The target was the UPF0223 protein AF331_07280 from Bacillaceae.

Target sequence: MEYQYPFDIDWTTEEVIDVIAFFESIEQAYEKSIDRDVLMKKYKRFKEIVPGKADEKRICDEFQQSSGYSSYHVIKKMKDQPESGRISL

Starting nanobody, numbered sequentially along its chain: EVQLVESGGGLVQPGGSLTLSCAASGSISSSNFIAWYRQAPGKKRELVAGITRFGFTFYMDSVKGRFTISRDNAKNSVYLQMNSLRAEDTAVYYCAAIQFTVDGTEYYWGQGTLVTVSS

Folding the sequences together gives this model.
């Protein structure tokens, strides 16, 4: 079964919005750019909500399948750039 | 300040369809996420569906496969196509423009439009 399904039914509304904020920051990195410190903060919050590696992989893969954007590449670029600045893909 | 006006609500039979519209007074492209919420009597307002400014869509399980969100930047509007409506979809539907800030989230709400699904 293939459909857009990035969200777990057990998340609170606030958690859902925070996960969306993370993926919107990934979209910004591809479409324009995003401040590295903002991206890091959204990423850390996303990891708090999705602490398991298997769940993280499933959700990020679903986002990539539907959007075409790789959260993995954006996060890698952020980690490879230690100073503040803009992240753009 | 963004002002939002919902329209398209009404009375519809189970199994029927409605299209809700959310028209904005300011540019919807300045908001990170635009979403539809609904609130049934005696219940909390719940997220239904949303769309980012770059077009990625999100749906809650209760409406997935029946509802479709879209945006038209030229008309500065967001739409919710609701198909296969059920009695439990009866609610006031709200459009929200959502800004993601470094430290939080800001919401701008419309006034709501009533959808009643009944025989």
């Amino acid at each position: 079964m293939e459909y857009q399904y990035p969200f777990d039914i057990d998340w609170t509304t606030e958690e859902v919005i925070d996960v969306i904020a993370f993926f919107e920051s990934i979209e910004q990195a591809y479409e324009k750019s995003i401040d590295r410190d903002v991206l890091m903060k959204k990423y850390k919050r996303f990891k708090e909500i999705v602490p398991g590696k298997a769940d993280e992989k499933r959700i990020c893969d679903e986002f990539q399948q539907s959007s075409g954007y790789s959260s993995y590449h954006v996060i890698k670029k952020m980690k490879d750039q230690p100073e503040s600045g803009r992240i753009s893909l | 300040e963004v002002q939002l006006v919902e329209s398209g609500g009404g009375l519809v039979q189970p199994g029927g369809s409605l299209t809700l519209s959310c028209a904005a007074s300011g540019s919807i492209s300045s908001s990170n996420f635009i979403a539809w919420y609904r609130q049934a009597p005696g219940k909390k307002r719940e997220l239904v569906a949303g769309i980012t400014r770059f077009g990625f869509t999100f749906y809650m399980d209760s409406v997935k496969g029946r509802f479709t969100i879209s945006r038209d930047n030229a008309k500065n509007s967001v739409y919710l196509q609701m198909n296969s409506l059920r009695a439990e979809d009866t609610a006031v539907y709200y459009c929200a423009a959502i800004q993601f800030t470094v430290d939080g989230t800001e919401y701008y709400w419309g006034q709501g439009t009533l959808v009643t699904v009944s025989s």

All structures and effects described here were computed, and none was measured in an experiment.

## Variant 1: Asn32→Arg + Phe100→His

Asn32→Arg + Phe100→His, in the binder's CDR1 and CDR3, scored below the starting design, which remained the reference. Asn32 had hydrogen-bonded to target Glu24, which arginine only grazed. Phe100 had rested against target Ile17, Ile20, Ala21 and Glu24; histidine hydrogen-bonded to Glu24 but lost Ile20, and the binder shifted. A polar ring may have suited this largely nonpolar patch less well.

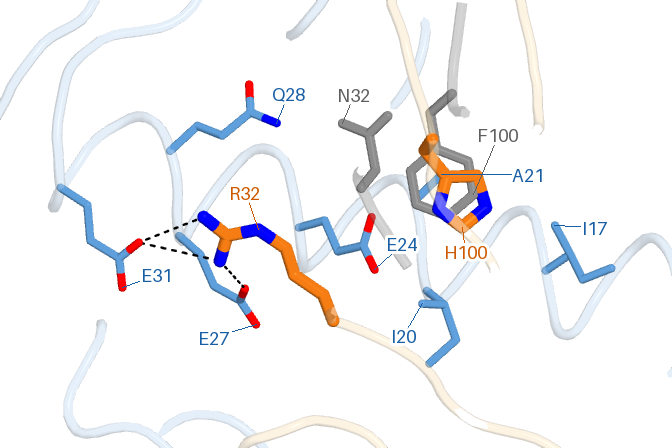
Asn32→Arg + Phe100→His, with old side chains in gray, new ones in orange, and target residues including Ile20 and Glu24 in blue. Only one of the repeated predictions is pictured each time, with dashes for its possible hydrogen bonds; some don't hold up in repeat predictions, and the text doesn't count them.

## Variant 2: Phe100→Val + Val102→Trp

Predicted affinity was far lower with Phe100→Val + Val102→Trp in CDR3. No reliable complex could be modelled. Valine may have been too short to cover the target helix around Ile20 and Ala21, or tryptophan too large for the place Val102 had occupied against target Val38.

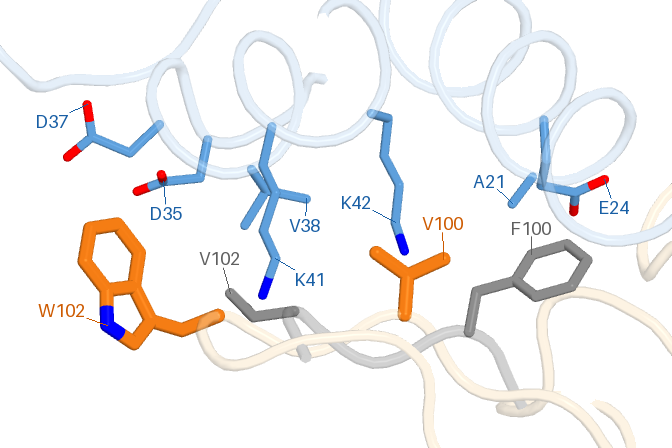
Phe100→Val + Val102→Trp, with target Ala21, Glu24, Val38 and Lys41.

## Variant 3: Thr105→Val + Tyr107→Ile

The CDR3 variant Thr105→Val + Tyr107→Ile was predicted to bind more weakly. Both original residues had only brushed target Ile17, and Thr105 also Asp18. Valine remained marginal and isoleucine made no lasting contact. The binder shifted, and its Thr52 lost a hydrogen bond to target Glu27, although the local contacts did not explain why.

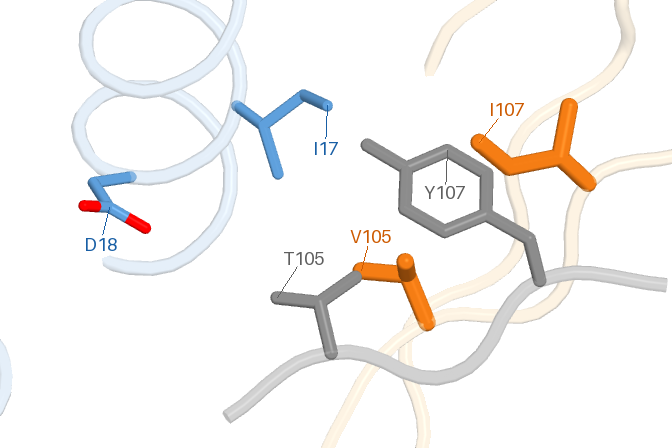
Thr105→Val + Tyr107→Ile, with target Ile17 and Asp18.

## Variant 4: Phe58→Ile + Phe100→His

Phe58→Ile + Phe100→His, in CDR2 and CDR3, scored far below the reference. Phe58 had lain against target Phe7 and Ile20, and Phe100 had also touched Ile20. The variant could not be placed with confidence, but replacing both phenyl rings plausibly removed too much hydrophobic cover from that part of the target.

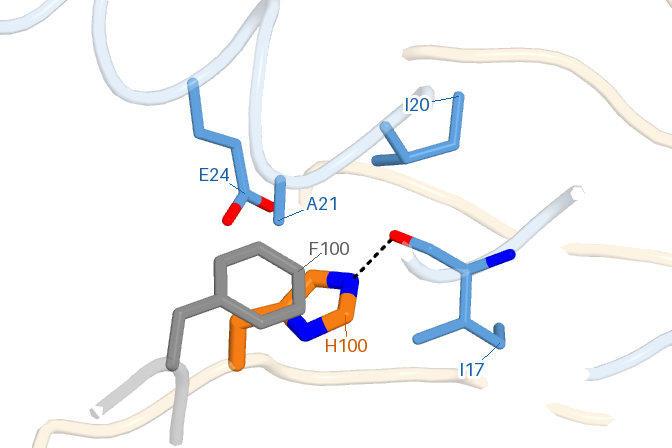
Phe100→His, with target Ile17, Ile20, Ala21 and Glu24.

## Variant 5: Phe58→Ile + Gly104→Thr

Phe58→Ile + Gly104→Thr lowered predicted affinity. Ile58 kept target Ile20 but exchanged Phe7 for Val16, while Thr104 in CDR3 lost glycine's faint contact with target Lys42. Binder Thr52 again lost its hydrogen bond. The drop was smaller than in variant 4, suggesting that His100 was a costlier partner for Ile58 than Thr104 was.

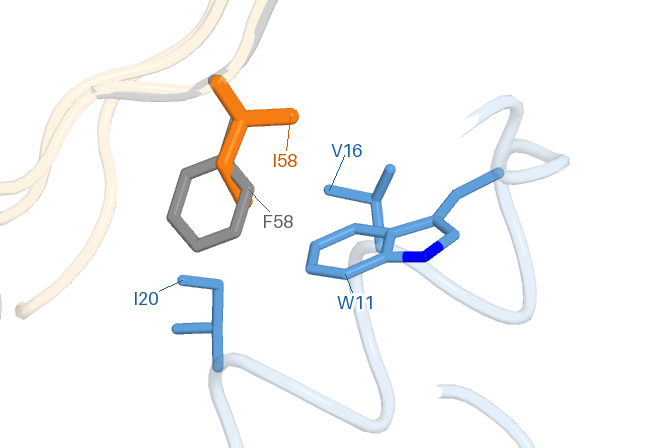
Phe58→Ile, with the old binder laid onto the new pose beside target Trp11, Val16 and Ile20.

## Variant 6: Asn32→Ile + Phe54→Asn

With Asn32→Ile + Phe54→Asn, the binder was predicted to bind more weakly. The isoleucine side chain could not keep Asn32's hydrogen bond to target Glu24. In CDR2, Phe54 had lain across target Glu27, Gln28 and Glu31, whereas asparagine only hydrogen-bonded to Glu31. Such polar side chains have nonpolar stems, which a ring probably covered better.

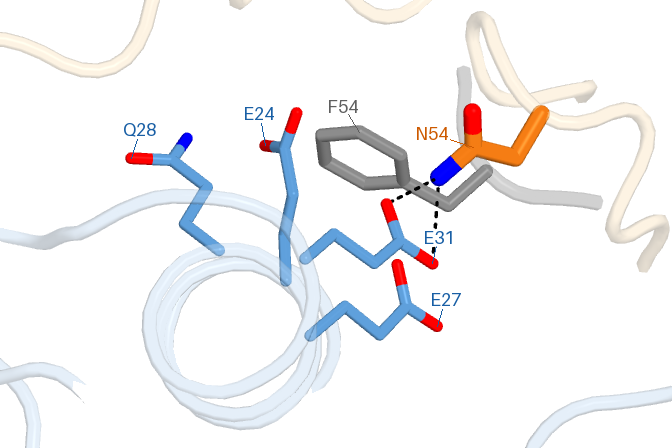
Phe54→Asn, with target Glu27, Gln28 and Glu31.

## Variant 7: Phe33→Trp + Thr105→Met

Phe33→Trp + Thr105→Met scored below the reference. Phe33 in CDR1 had contacted target Ile17 and Ile20, while Thr105 was peripheral. The larger indole may have crowded the target helix, but the modelled complex was too uncertain to show this.

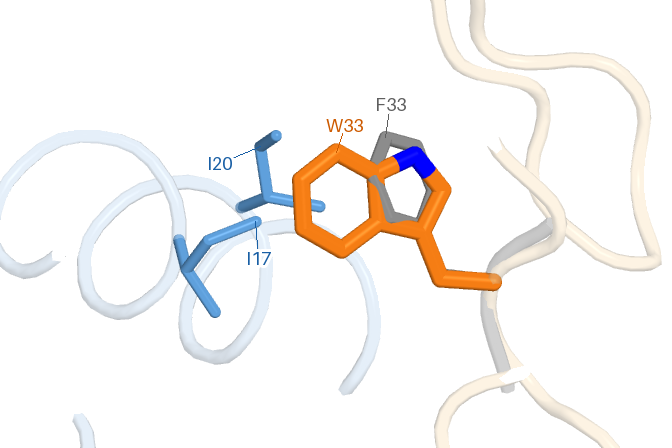
Phe33→Trp, with the variant laid onto the earlier design's pose beside target Ile17 and Ile20.

## Variant 8: Phe33→Arg + Arg53→Tyr

Phe33→Arg + Arg53→Tyr gave a much lower predicted affinity. No dependable binding geometry emerged. The pair put a charge at a position that had faced target Ile17 and Ile20, and removed the CDR2 salt bridge from Arg53 to target Glu24. Either change could have contributed.

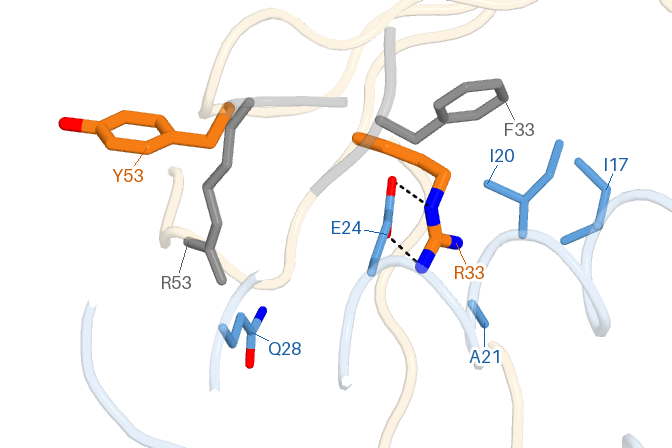
Phe33→Arg + Arg53→Tyr, with target Ile17, Ile20 and Glu24.

## Variant 9: Asn32→Tyr + Phe100→Met

Weaker binding was predicted for Asn32→Tyr + Phe100→Met. Tyrosine lost the hydrogen bond to target Glu24 and found no stable partner. Methionine retained only Ala21 from the target patch beneath Phe100, which suggested that hydrophobicity alone could not replace a broad, flat ring.

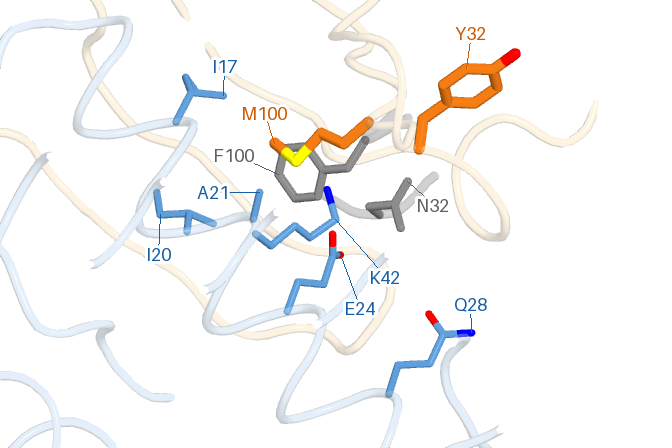
Asn32→Tyr + Phe100→Met, with target Ile17, Ile20, Ala21 and Glu24.

## Variant 10: Phe54→Tyr + Thr57→Ile

The CDR2 variant Phe54→Tyr + Thr57→Ile scored above the starting design and became the reference. Tyrosine preserved the ring's contacts with target Glu27, Gln28 and Glu31. Thr57 had scarcely reached target Gln4, but isoleucine lay against target Glu2 and formed backbone-to-backbone hydrogen bonds with Tyr3 and Tyr5. Isoleucine favors an extended backbone, so pairing with this target strand was a plausible source of the gain, although the substitution was not tested alone.

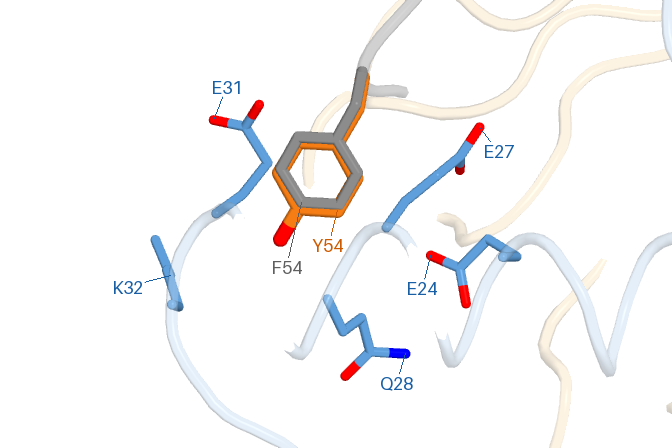
Phe54→Tyr, with target Glu27, Gln28 and Glu31.

## Variant 11: Phe33→Tyr + Thr52→Arg

Predicted affinity fell below that of the new reference with Phe33→Tyr + Thr52→Arg. Tyr33 gained hydrogen bonds to target Tyr5 and Glu27 but left Ile17. In CDR2, Arg52 replaced threonine's hydrogen bond to target Glu27 with salt bridges to Glu27 and Glu31. Meanwhile, binder Asn32 and Arg53 lost their bonds to target Glu24, so the new polar contacts may have displaced more useful ones.

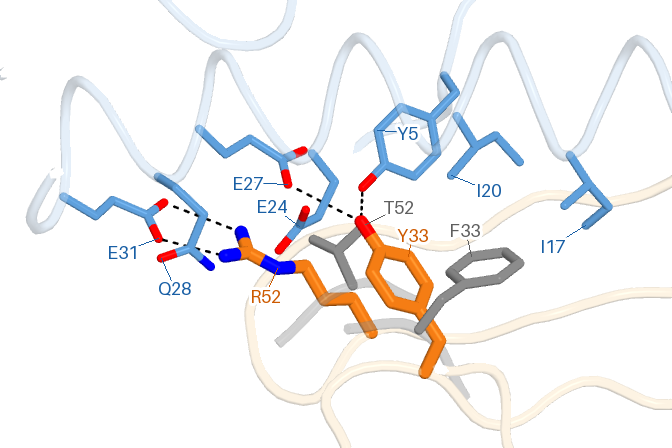
Phe33→Tyr + Thr52→Arg, with target Tyr5, Ile20, Glu24, Glu27 and Glu31.

## Variant 12: Thr52→Lys + Phe100→Tyr

Thr52→Lys + Phe100→Tyr was predicted to bind far more weakly. Its contacts could not be assigned reliably. Lysine may have been too long for threonine's place beside target Glu24 and Glu27, and tyrosine's hydroxyl may have been hard to accommodate near target Ile20 and Ala21.

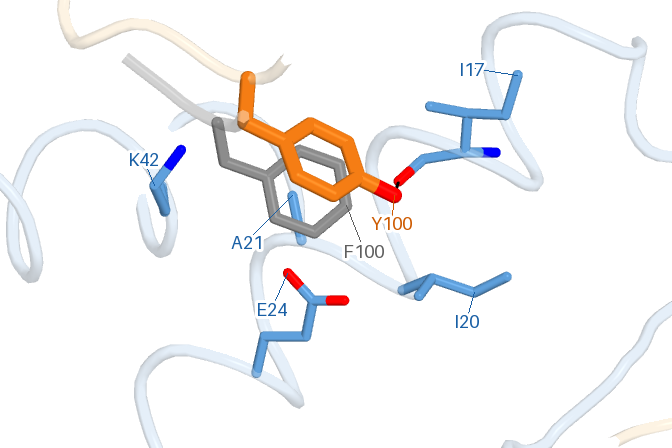
Phe100→Tyr, with target Ile20, Ala21 and Glu24.

## Variant 13: Arg53→Gln + Phe56→Leu

Arg53→Gln + Phe56→Leu in CDR2 raised predicted affinity, and both substitutions were carried forward. Gln53 traded the salt bridge with target Glu24 for a hydrogen bond to Gln28, so that bridge appeared dispensable. Leu56 kept contact with target Glu27 and Phe63, exchanged Tyr3 and Ser67 for Tyr69, and added a backbone hydrogen bond to Glu27. The smaller side chain may have let the loop settle closer.

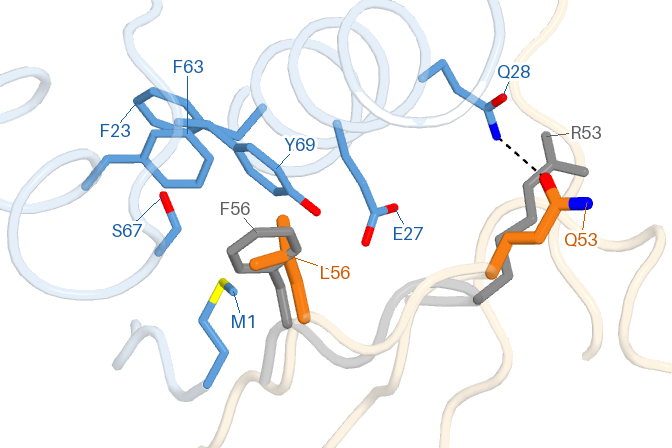
Arg53→Gln + Phe56→Leu, with target Glu27, Gln28, Phe63 and Tyr69.

## Variant 14: Phe33→Leu + Gln99→Phe

Tighter binding was predicted for Phe33→Leu + Gln99→Phe, which became the reference. Leucine touched target Ile17 and Ile20 more lightly than phenylalanine had, and CDR3 position 99 made no persistent target contact before or after. These contacts did not explain the gain. It may have been indirect, since binder Leu47 and Met60 now reached target Ile17 and Val16, respectively.

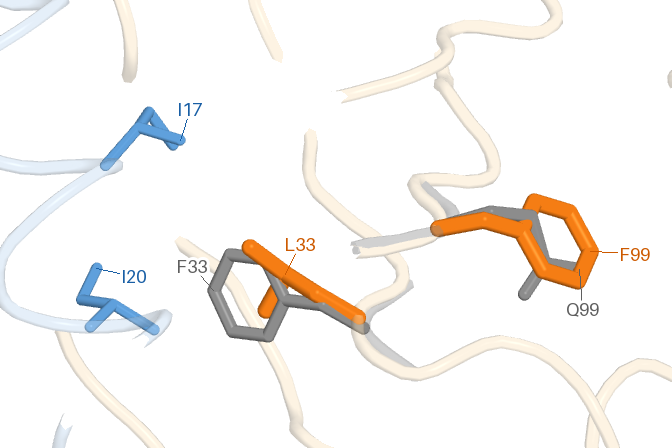
Phe33→Leu + Gln99→Phe, with target Ile17 and Ile20.

## Variant 15: Leu56→Tyr + Ile57→Thr

Leu56→Tyr + Ile57→Thr scored below the reference. Leu56 had nestled among target Tyr5, Glu27, Phe63, Ser67 and Tyr69, of which tyrosine retained only Phe63. Restoring Thr57 removed the contact with target Glu2 and the backbone pairing with Tyr3, consistent with the role inferred for isoleucine in variant 10.

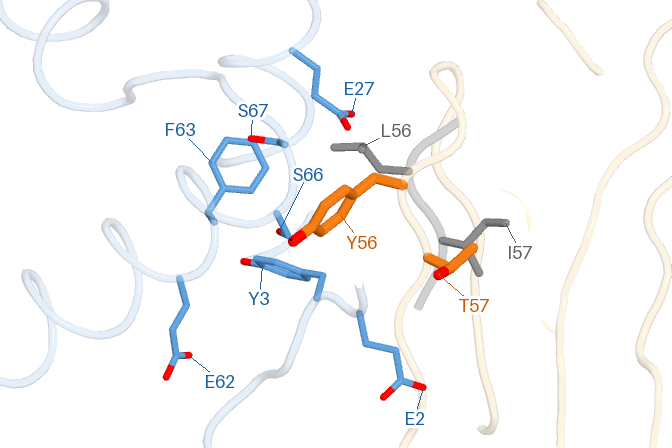
Leu56→Tyr + Ile57→Thr, with target Glu2, Tyr3, Glu27 and Phe63.

## Variant 16: Thr52→Lys + Ile57→Trp

With Thr52→Lys + Ile57→Trp, predicted affinity was far lower. Lysine formed salt bridges with target Glu24 and Glu27, threonine's former partners, but binder Tyr54 lost contact with target Glu27 and Glu31. Trp57 still touched target Glu2 but no longer paired with the Tyr3 backbone. As in variant 11, added salt bridges apparently failed to offset the surrounding disruption.

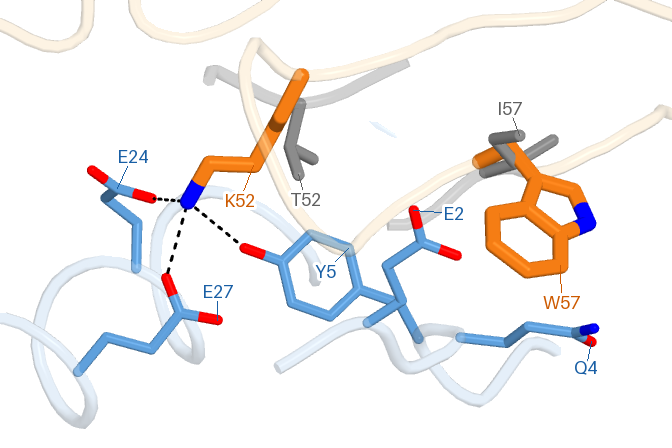
Thr52→Lys + Ile57→Trp, with the old binder laid onto the new pose beside target Glu2, Tyr5, Glu24 and Glu27.

## Variant 17: Ser31→Ile + Phe58→Val

Ser31→Ile + Phe58→Val scored above the reference and replaced it. Neither residue at CDR1 position 31 engaged the target consistently. Val58 gave up target Tyr5 but held Ile20 and also Phe7, which Ile58 had lost in variant 5, in a different background. Binder Leu33 regained target Ile20, and binder Leu56 its backbone hydrogen bond to target Glu27, although other contacts lapsed, including Gln53's hydrogen bond. The compact valine may have allowed its neighbors a better fit.

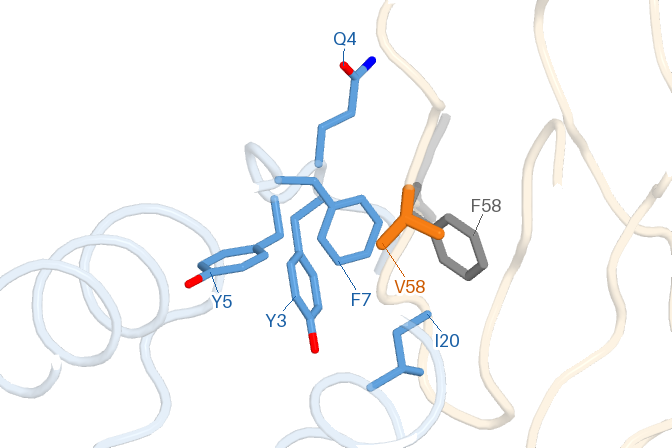
Phe58→Val, with target Tyr5, Phe7 and Ile20.

## Variant 18: Leu56→Ile + Tyr107→Ser

Leu56→Ile + Tyr107→Ser was predicted to bind more weakly. Ile56 contacted target Tyr5, Glu27 and Phe63 but lost leucine's contact with Tyr3 and its backbone hydrogen bond to Glu27. Ser107 lost a glancing contact with target Ile17. Branching near the backbone may have hindered position 56, but Tyr107 had also been replaced in the lower-scoring variant 3, so the cause remained open.

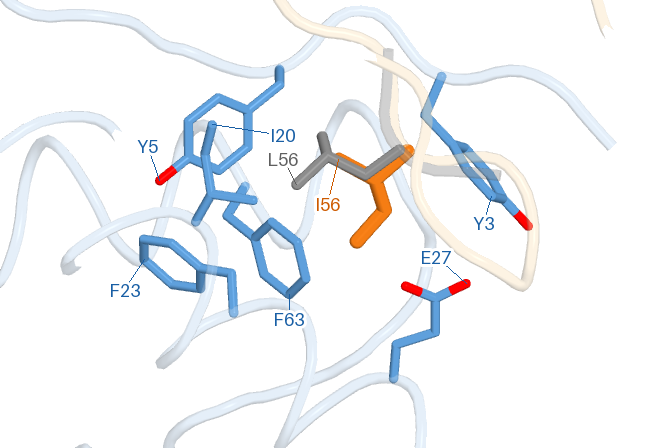
Leu56→Ile, with target Tyr3, Tyr5, Glu27 and Phe63.

## The resulting design

Variant 17 was the best overall and scored far above the starting design. It carried Ser31→Ile + Phe33→Leu + Arg53→Gln + Phe54→Tyr + Phe56→Leu + Thr57→Ile + Phe58→Val + Gln99→Phe.

Final sequence: EVQLVESGGGLVQPGGSLTLSCAASGSISSINLIAWYRQAPGKKRELVAGITQYGLIVYMDSVKGRFTISRDNAKNSVYLQMNSLRAEDTAVYYCAAIFFTVDGTEYYWGQGTLVTVSS

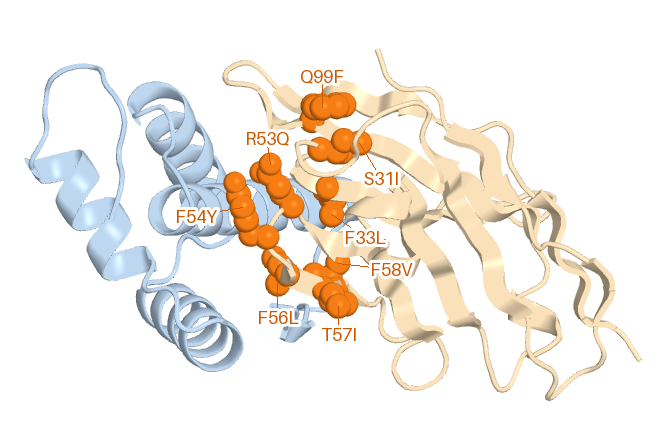
The whole final complex, with the target in pale blue, the binder in pale orange and side chains that differ from the start as orange spheres.

Because substitutions came in pairs, the preferences at single positions were inferences. Along the target helix from Ile20 to Glu31, the predictions favored a binder with phenylalanine at 100, leucine at 33 and an aromatic ring at 54, together with the short polar Asn32 and Thr52 to hydrogen-bond to target Glu24 and Glu27. At the target's N-terminal strand and nearby Phe7, they favored the binder's aliphatic Leu56, Ile57 and Val58, with Gly55 and Ile57 supplying backbone pairing. Binder Thr101, Val102 and Asp103 provided, respectively, a backbone hydrogen bond to target Lys42, nonpolar contact with Val38 and a salt bridge with Lys41.

The predictions disfavored variants that replaced binder Phe100, Asn32 or Tyr107, placed a larger or more polar residue at 33, or exchanged Ile57 for threonine or tryptophan. They also disfavored those with a long, positively charged side chain at 52: even against this acidic helix, close packing and backbone pairing appeared to count for more than additional salt bridges.